Scientist: The target is a DUF3006 domain-containing protein from Bacillaceae: MNLPGKYTLDRFEKEMAVLLFREDETTEVLIGKESLPSSAEEGDILFVEFNEDDSVQEVKLLEDETEAARQKVEDLLNKLKKK

The starting minibinder is: NNLSKKERKRYKKVMEIAKDFVSATVEIAREGASNNKRVQKELEKLFKKLLEEAEELGEEVKEEVKNFVFKSLEKKMSSKHYKRISKALEKALQ

Computed backbone of the complex, before any changes:
């Protein structure tokens, strides 16, 4: 049974999106692209809930978490640039 | 080649930047950006600058920095992230 929680949208493969479980990236889950918000991009952080049969119950784009992760990346790059 | 006092200071600085580069790159991958083309390009540029500074101290220092970065990244990130990042960083060697 797939665990509910935060996933990173890692990439698209054909009609599927590959999600990495943020608590353990060795866990990959595939979901249909149709389950994603149309604005979803690689690197977005999603909250995903599954039914008992592992079908997708809900996908929610975590906009604040996604922006925070992107800002952290920019901060890290900027810190290196000041060297 | 014996390093002068000035060269030892520069060497220490170069190695500290290399360690910071590795640490930041590992964190960037954890934030989900290892597949981001713009981020890959920024890391390539930063790595190229680091290698150029190392080369001012000698080809042996440049090689040491290069090996340190690739070996450290391979050890500290997943195979998936490493393949993406190392491919991007290899462009700085060309």
């Amino acid at each position: 049974m797939n665990l509910p929680g935060k996933y990173t949208l890692d990439r698209f493969e054909k009609e599927m999106a590959v999600l990495l479980f943020r608590e353990d990236e060795t866990t990959e889950v595939l979901i249909g692209k149709e389950s994603l918000p149309s604005s979803a991009e690689e690197g977005d952080i999603l909250f995903v809930e599954f039914n008992e049969d592992d079908s997708v119950q809900e996908v929610k784009l975590l906009e604040d978490e996604t922006e925070a992760a992107r800002q952290k990346v920019e901060d890290l790059l900027n810190k290196l640039k000041k060297k | 080649n014996n390093l002068s006092k000035k060269e030892r200071k520069r060497y220490k600085k170069v190695m500290e930047i290399a360690k910071d580069f590795v640490s930041a790159t590992v964190e960037i991958a954890r934030e989900g950006a290892s597949n981001n083309k713009r981020v890959q390009k920024e890391l390539e540029k930063l790595f190229k600058k680091l290698l150029e500074e190392a080369e001012e101290l000698g080809e042996e220092v440049k090689e040491e920095v290069k090996n340190f970065v690739f070996k450290s990244l391979e050890k500290k990130m997943s195979s998936k992230h490493y393949k993406r990042i190392s491919k991007a960083l290899e462009k700085a060697l060309q």

Every structure and outcome we discuss comes from prediction rather than experiment.

Does E42M in the binder strengthen or weaken the complex?

Colleague: Neither, by prediction. Glu42, on the binder's second helix, rests against target Leu77 and forms a salt bridge with target Lys81. Methionine keeps nonpolar contact with both, perhaps offsetting the lost charge pair, while binder Val39 loses touch with target Val73. The starting design remains the incumbent.

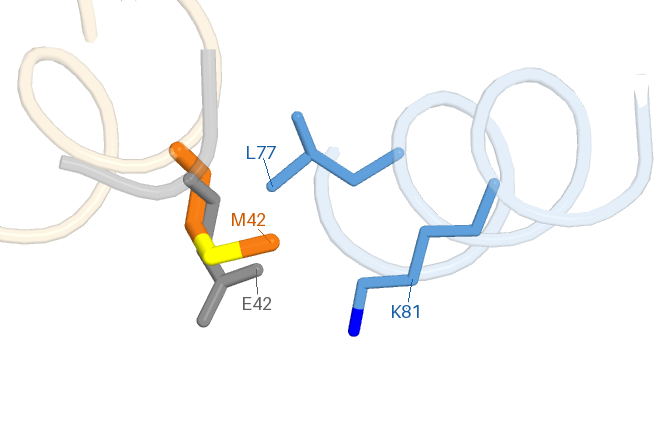
E42M beside target Leu77 and Lys81, with the old side chain gray, the new one orange and target residues blue. These views use one predicted model apiece and draw its polar contacts as dashes; some don't hold up in repeat predictions, and the text doesn't count them.

Scientist: Can the E31A variant out-bind the incumbent?

Colleague: No, it is predicted to tie. Glu31, on the binder's first helix, forms salt bridges with target Arg22 and Lys72 and lies against Ala69, Lys72 and Val73. Alanine only grazes Ala69 and Val73. The contacts don't explain why losing so much costs so little.

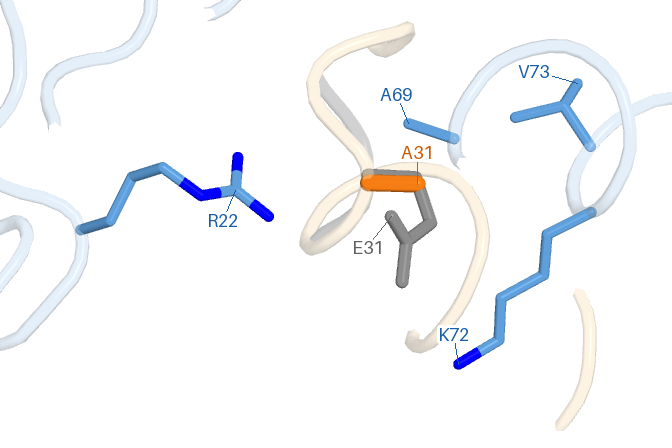
E31A with target Arg22, Ala69, Lys72 and Val73.

Scientist: Would I28F/E42Q hurt how this binder sticks?

Colleague: Yes, it's predicted to hurt badly. Binder Ile28 nestles against target Val73, Leu76 and Leu77, whereas phenylalanine scarcely reaches Val73. Gln42 keeps the contact with target Leu77 and hydrogen-bonds to Lys81, while binder Glu31 loses target Lys72. A poorly fitting ring is plausible, but this variant doesn't separate the two substitutions.

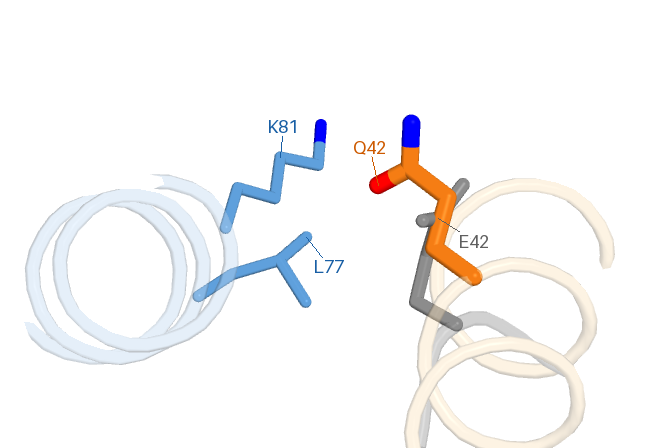
E42Q with target Leu77 and Lys81.

Scientist: Any binding penalty from K80L?

Colleague: None; it's a predicted bonus, and this variant becomes the incumbent. Lys80, on the binder's fourth helix, touches target Asp10 and Leu20 and pairs with Glu28, but sits near the target's positive Arg11. Leucine keeps only Leu20, and binder Asn35 loses its hydrogen bond to the backbone of target Asp10. Removing repulsion while offering Leu20 a nonpolar partner may outweigh those losses.

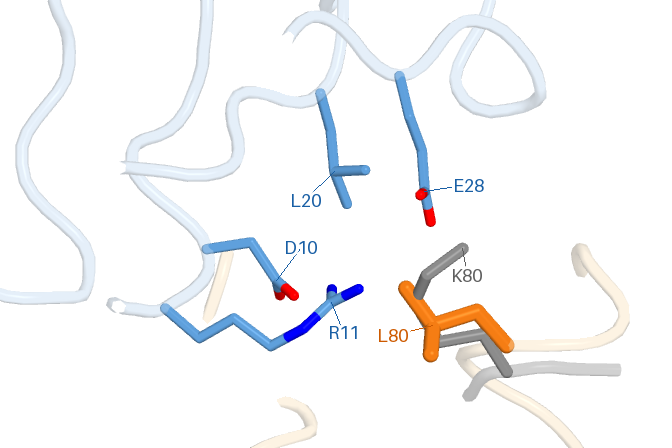
K80L with target Asp10, Arg11, Leu20 and Glu28.

Scientist: Will the target be bound less tightly after I28Y?

Colleague: Yes, far less tightly in the prediction. Like phenylalanine, tyrosine gives up target Leu76 and Leu77 and only brushes Val73. Nearby contacts rearrange, with binder Ala24 leaving target Leu80. This hydrophobic face of the target helix seems to accommodate compact, branched isoleucine much better than an aromatic ring.

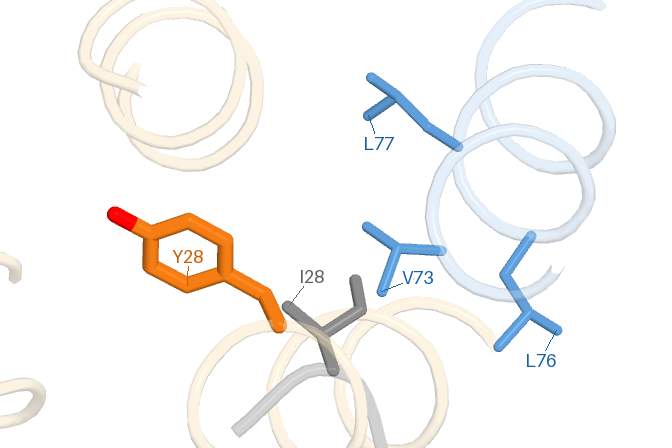
I28Y with target Val73, Leu76 and Leu77.

Scientist: Does E42K strengthen or weaken the complex?

Colleague: It is predicted to do neither. Lysine loses the salt bridge to target Lys81 but still leans on Leu77. Since even charge reversal is tolerated, that bridge probably contributes little.

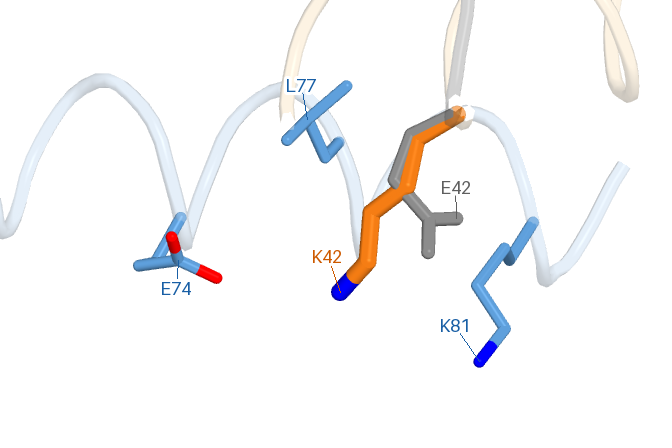
E42K with target Glu74, Leu77 and Lys81.

Scientist: Can the F21L/H81F variant out-bind the incumbent?

Colleague: Yes, it is predicted to, and both substitutions join K80L in the new incumbent. On the binder's first helix, Leu21 barely reaches target Leu80, which Phe21 lay against. On the fourth, Phe81 trades histidine's hydrogen bond to target Glu25 for packing against both Leu20 and Glu25. The backbone of binder Glu31 also gains a hydrogen bond to target Arg22. Better covering of nonpolar Leu20 could explain the gain, though neither substitution is tested alone.

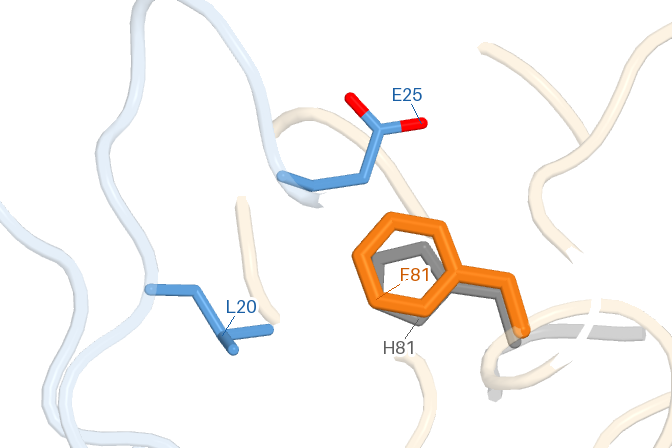
H81F with target Leu20 and Glu25.

Scientist: Would L46N hurt how the binder sticks?

Colleague: No, the prediction shows no real effect. Leu46, on the binder's second helix, contacts target Leu80 and Lys81. Asparagine lets go of Lys81 but stays against Leu80 and hydrogen-bonds to its backbone, while binder Leu21 settles against that same leucine. These changes may balance out.

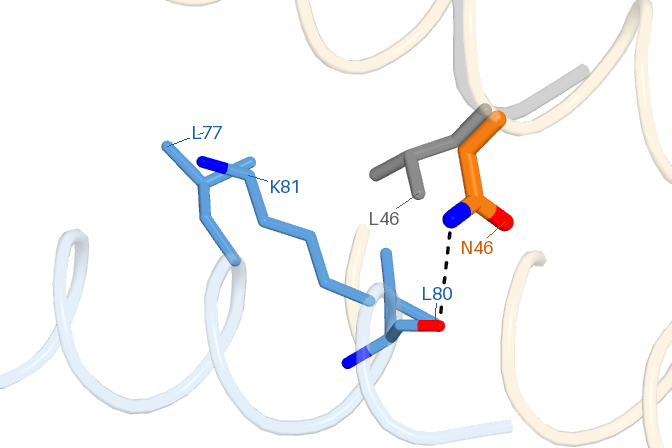
L46N with target Leu77, Leu80 and Lys81.

Scientist: Any binding penalty from E42S?

Colleague: None predicted, and no bonus either. Even small serine keeps the contact with target Leu77, and the salt bridge to Lys81 again looks dispensable.

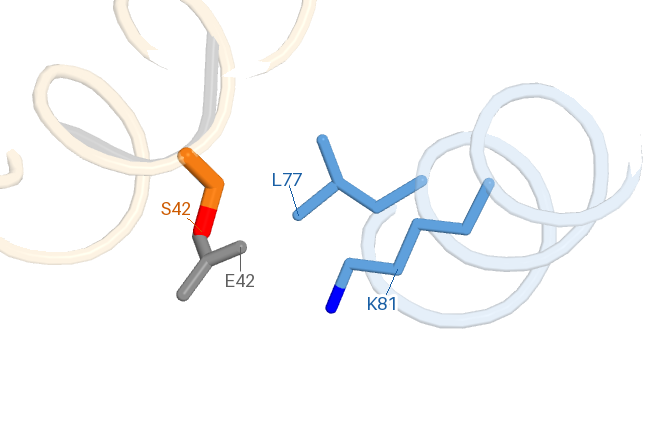
E42S with target Leu77 and Lys81.

Scientist: Will the target be bound less tightly after L21D?

Colleague: No, about equally tightly, as modelled. Aspartate sits against target Leu80, which leucine only skimmed, while binder Glu31 loses its backbone hydrogen bond to target Arg22. Tolerating a charge suggests that position 21 is no essential hydrophobic anchor.

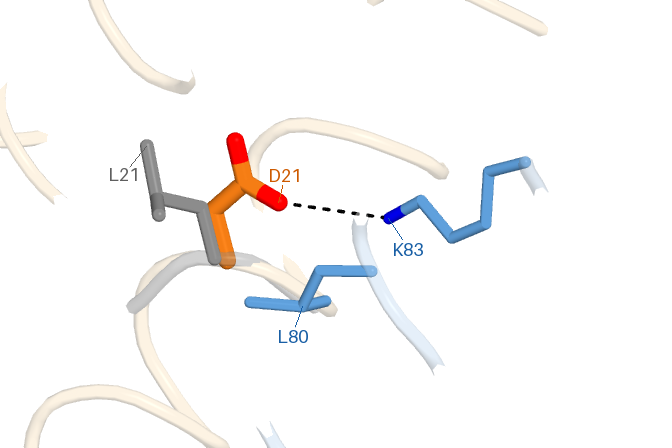
L21D with target Leu80 and Lys83.

Scientist: Does I17T/L21F strengthen or weaken the complex?

Colleague: Neither, according to the prediction, so the incumbent stays. On the binder's first helix, Thr17 touches target Lys83 as isoleucine did, and the restored Phe21 regains target Leu80. That hints that H81F drove the earlier gain, although I17T clouds the comparison.

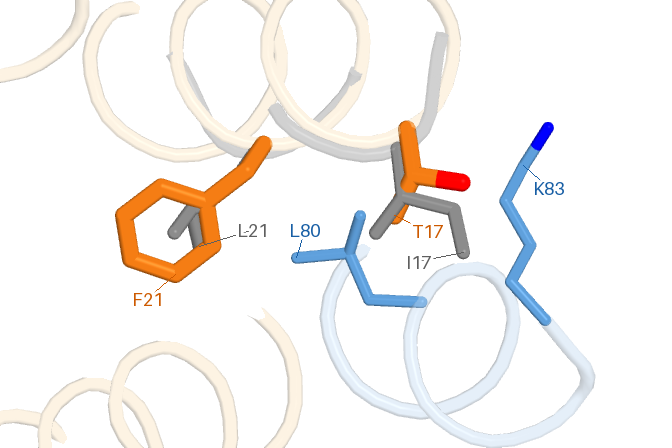
I17T/L21F with target Leu80 and Lys83.

Scientist: Can the L46N/L80A variant out-bind the incumbent?

Colleague: No, it is predicted to fall short. Binder Asn46 keeps target Leu80 but loses Lys81. Shortening the binder's own Leu80 to alanine removes its contact with target Leu20 and leaves it without a steady partner. Because L46N alone ties, the loss probably comes from uncovering Leu20.

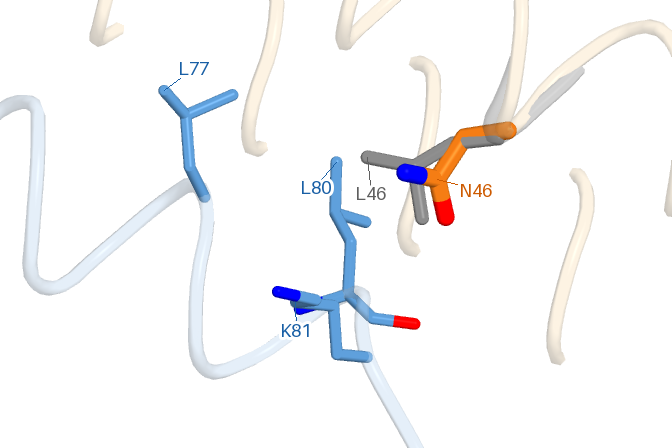
L46N with target Leu77, Leu80 and Lys81.

Scientist: Would R30Y/E31K hurt how the binder sticks?

Colleague: Yes, it's predicted to hurt greatly, and the binder shifts on the target. Position 30 only grazes target Arg22 with either side chain. Lys31 loses glutamate's salt bridges and packing, barely reaching target Arg22 and Glu65. Since alanine is tolerated there, repulsion from target Arg22 and Lys72 is a likelier cause than the missing bridges, though the tyrosine may contribute.

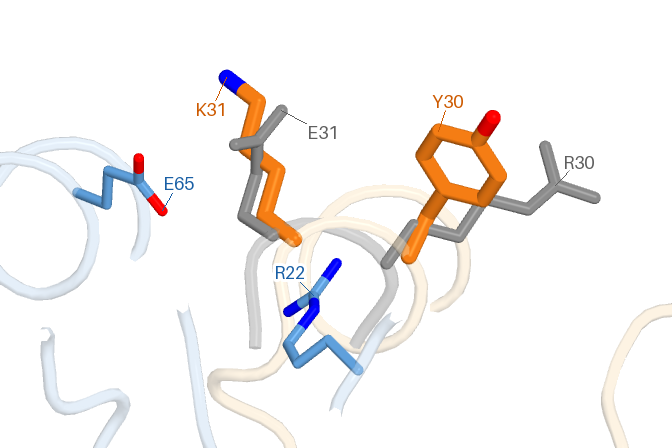
R30Y/E31K with target Arg22 and Glu65, the old binder laid onto the new pose.

Scientist: Any binding penalty from G32D?

Colleague: Yes, a predicted penalty. Gly32, in a binder loop, lightly touches target Thr8, Arg22 and Gly43. Aspartate adds a hydrogen bond to Thr8 and a salt bridge to Arg22, but binder Leu80 loses target Leu20, and binder Asn35 switches from target Glu42 to the backbone of Asp10. Making room for a side chain here may disturb more valuable contacts.

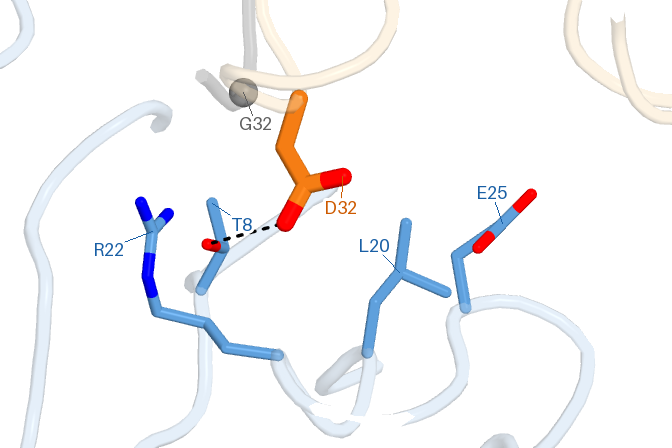
G32D with target Thr8, Leu20, Arg22 and Glu25.

Scientist: Will the target be bound less tightly after R84K?

Colleague: Yes, much less tightly, by prediction. On the binder's fourth helix, lysine pairs with target Asp10 and sits near Arg11, just as arginine does. Elsewhere, binder Glu31 loses its backbone hydrogen bond to target Arg22, and binder Asn35 moves from target Glu42 to Asp10. Arginine's broad, flat charged group may suit Asp10 better, but the contacts don't explain so large a drop.

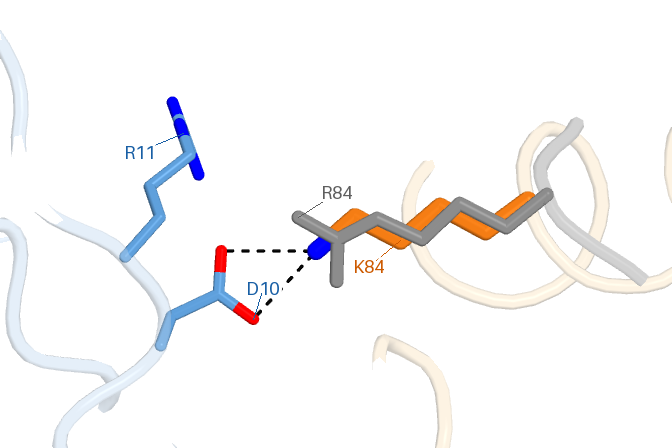
R84K with target Asp10 and Arg11.

Scientist: Does E31S/L80P strengthen or weaken the complex?

Colleague: It weakens the predicted complex severely. Binder Ser31 retains only target Ala69, losing Arg22, Lys72 and Val73. Binder Pro80 touches target Leu20 and adds Thr26, but binder Ala24 and Ile28 lose target Leu80 and Leu76, respectively. Proline's constrained backbone might disturb the fourth helix, though the two effects cannot be separated.

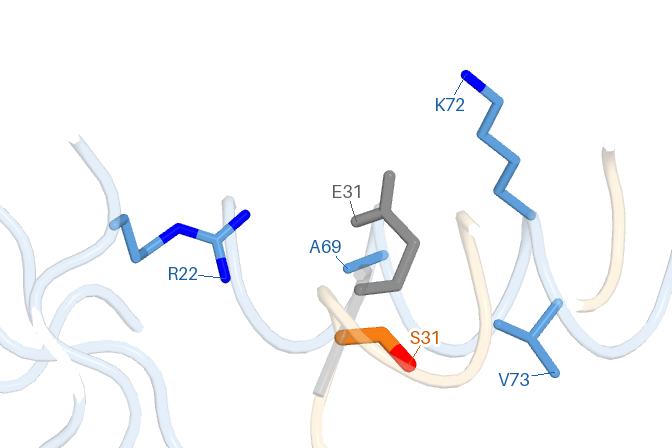
E31S with target Arg22, Ala69, Lys72 and Val73.

Scientist: Which design is best overall?

Colleague: The F21L/K80L/H81F variant, which has a confidently modelled interface and is predicted to bind far better than the start: NNLSKKERKRYKKVMEIAKDLVSATVEIAREGASNNKRVQKELEKLFKKLLEEAEELGEEVKEEVKNFVFKSLEKKMSSLFYKRISKALEKALQ

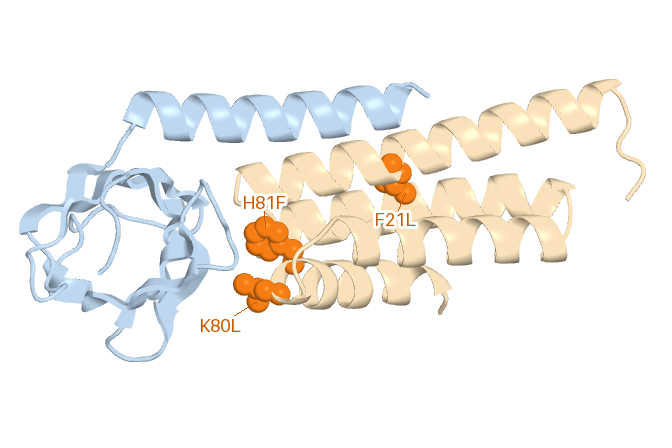
The final complex, with the target pale blue, the binder pale orange and the F21L/K80L/H81F side chains as orange spheres.

Scientist: What does this target want from a binder?

Colleague: The predictions favor nonpolar cover in two places. Binder position 28 suits a compact, branched isoleucine against target Val73, Leu76 and Leu77, while positions 80 and 81 suit leucine and probably phenylalanine against target Leu20. Around these, they favor binder Arg84 opposite target Asp10, glycine at loop position 32, and glutamate or alanine at 31. Binder positions 21 and 42 tolerate varied chemistry, and 46 accepts asparagine.

They argue against aromatic rings at binder position 28, aspartate at 32 and lysine at 84. Less certainly, because the evidence comes from paired substitutions, they also disfavor a positive charge at 31 and alanine or proline at 80.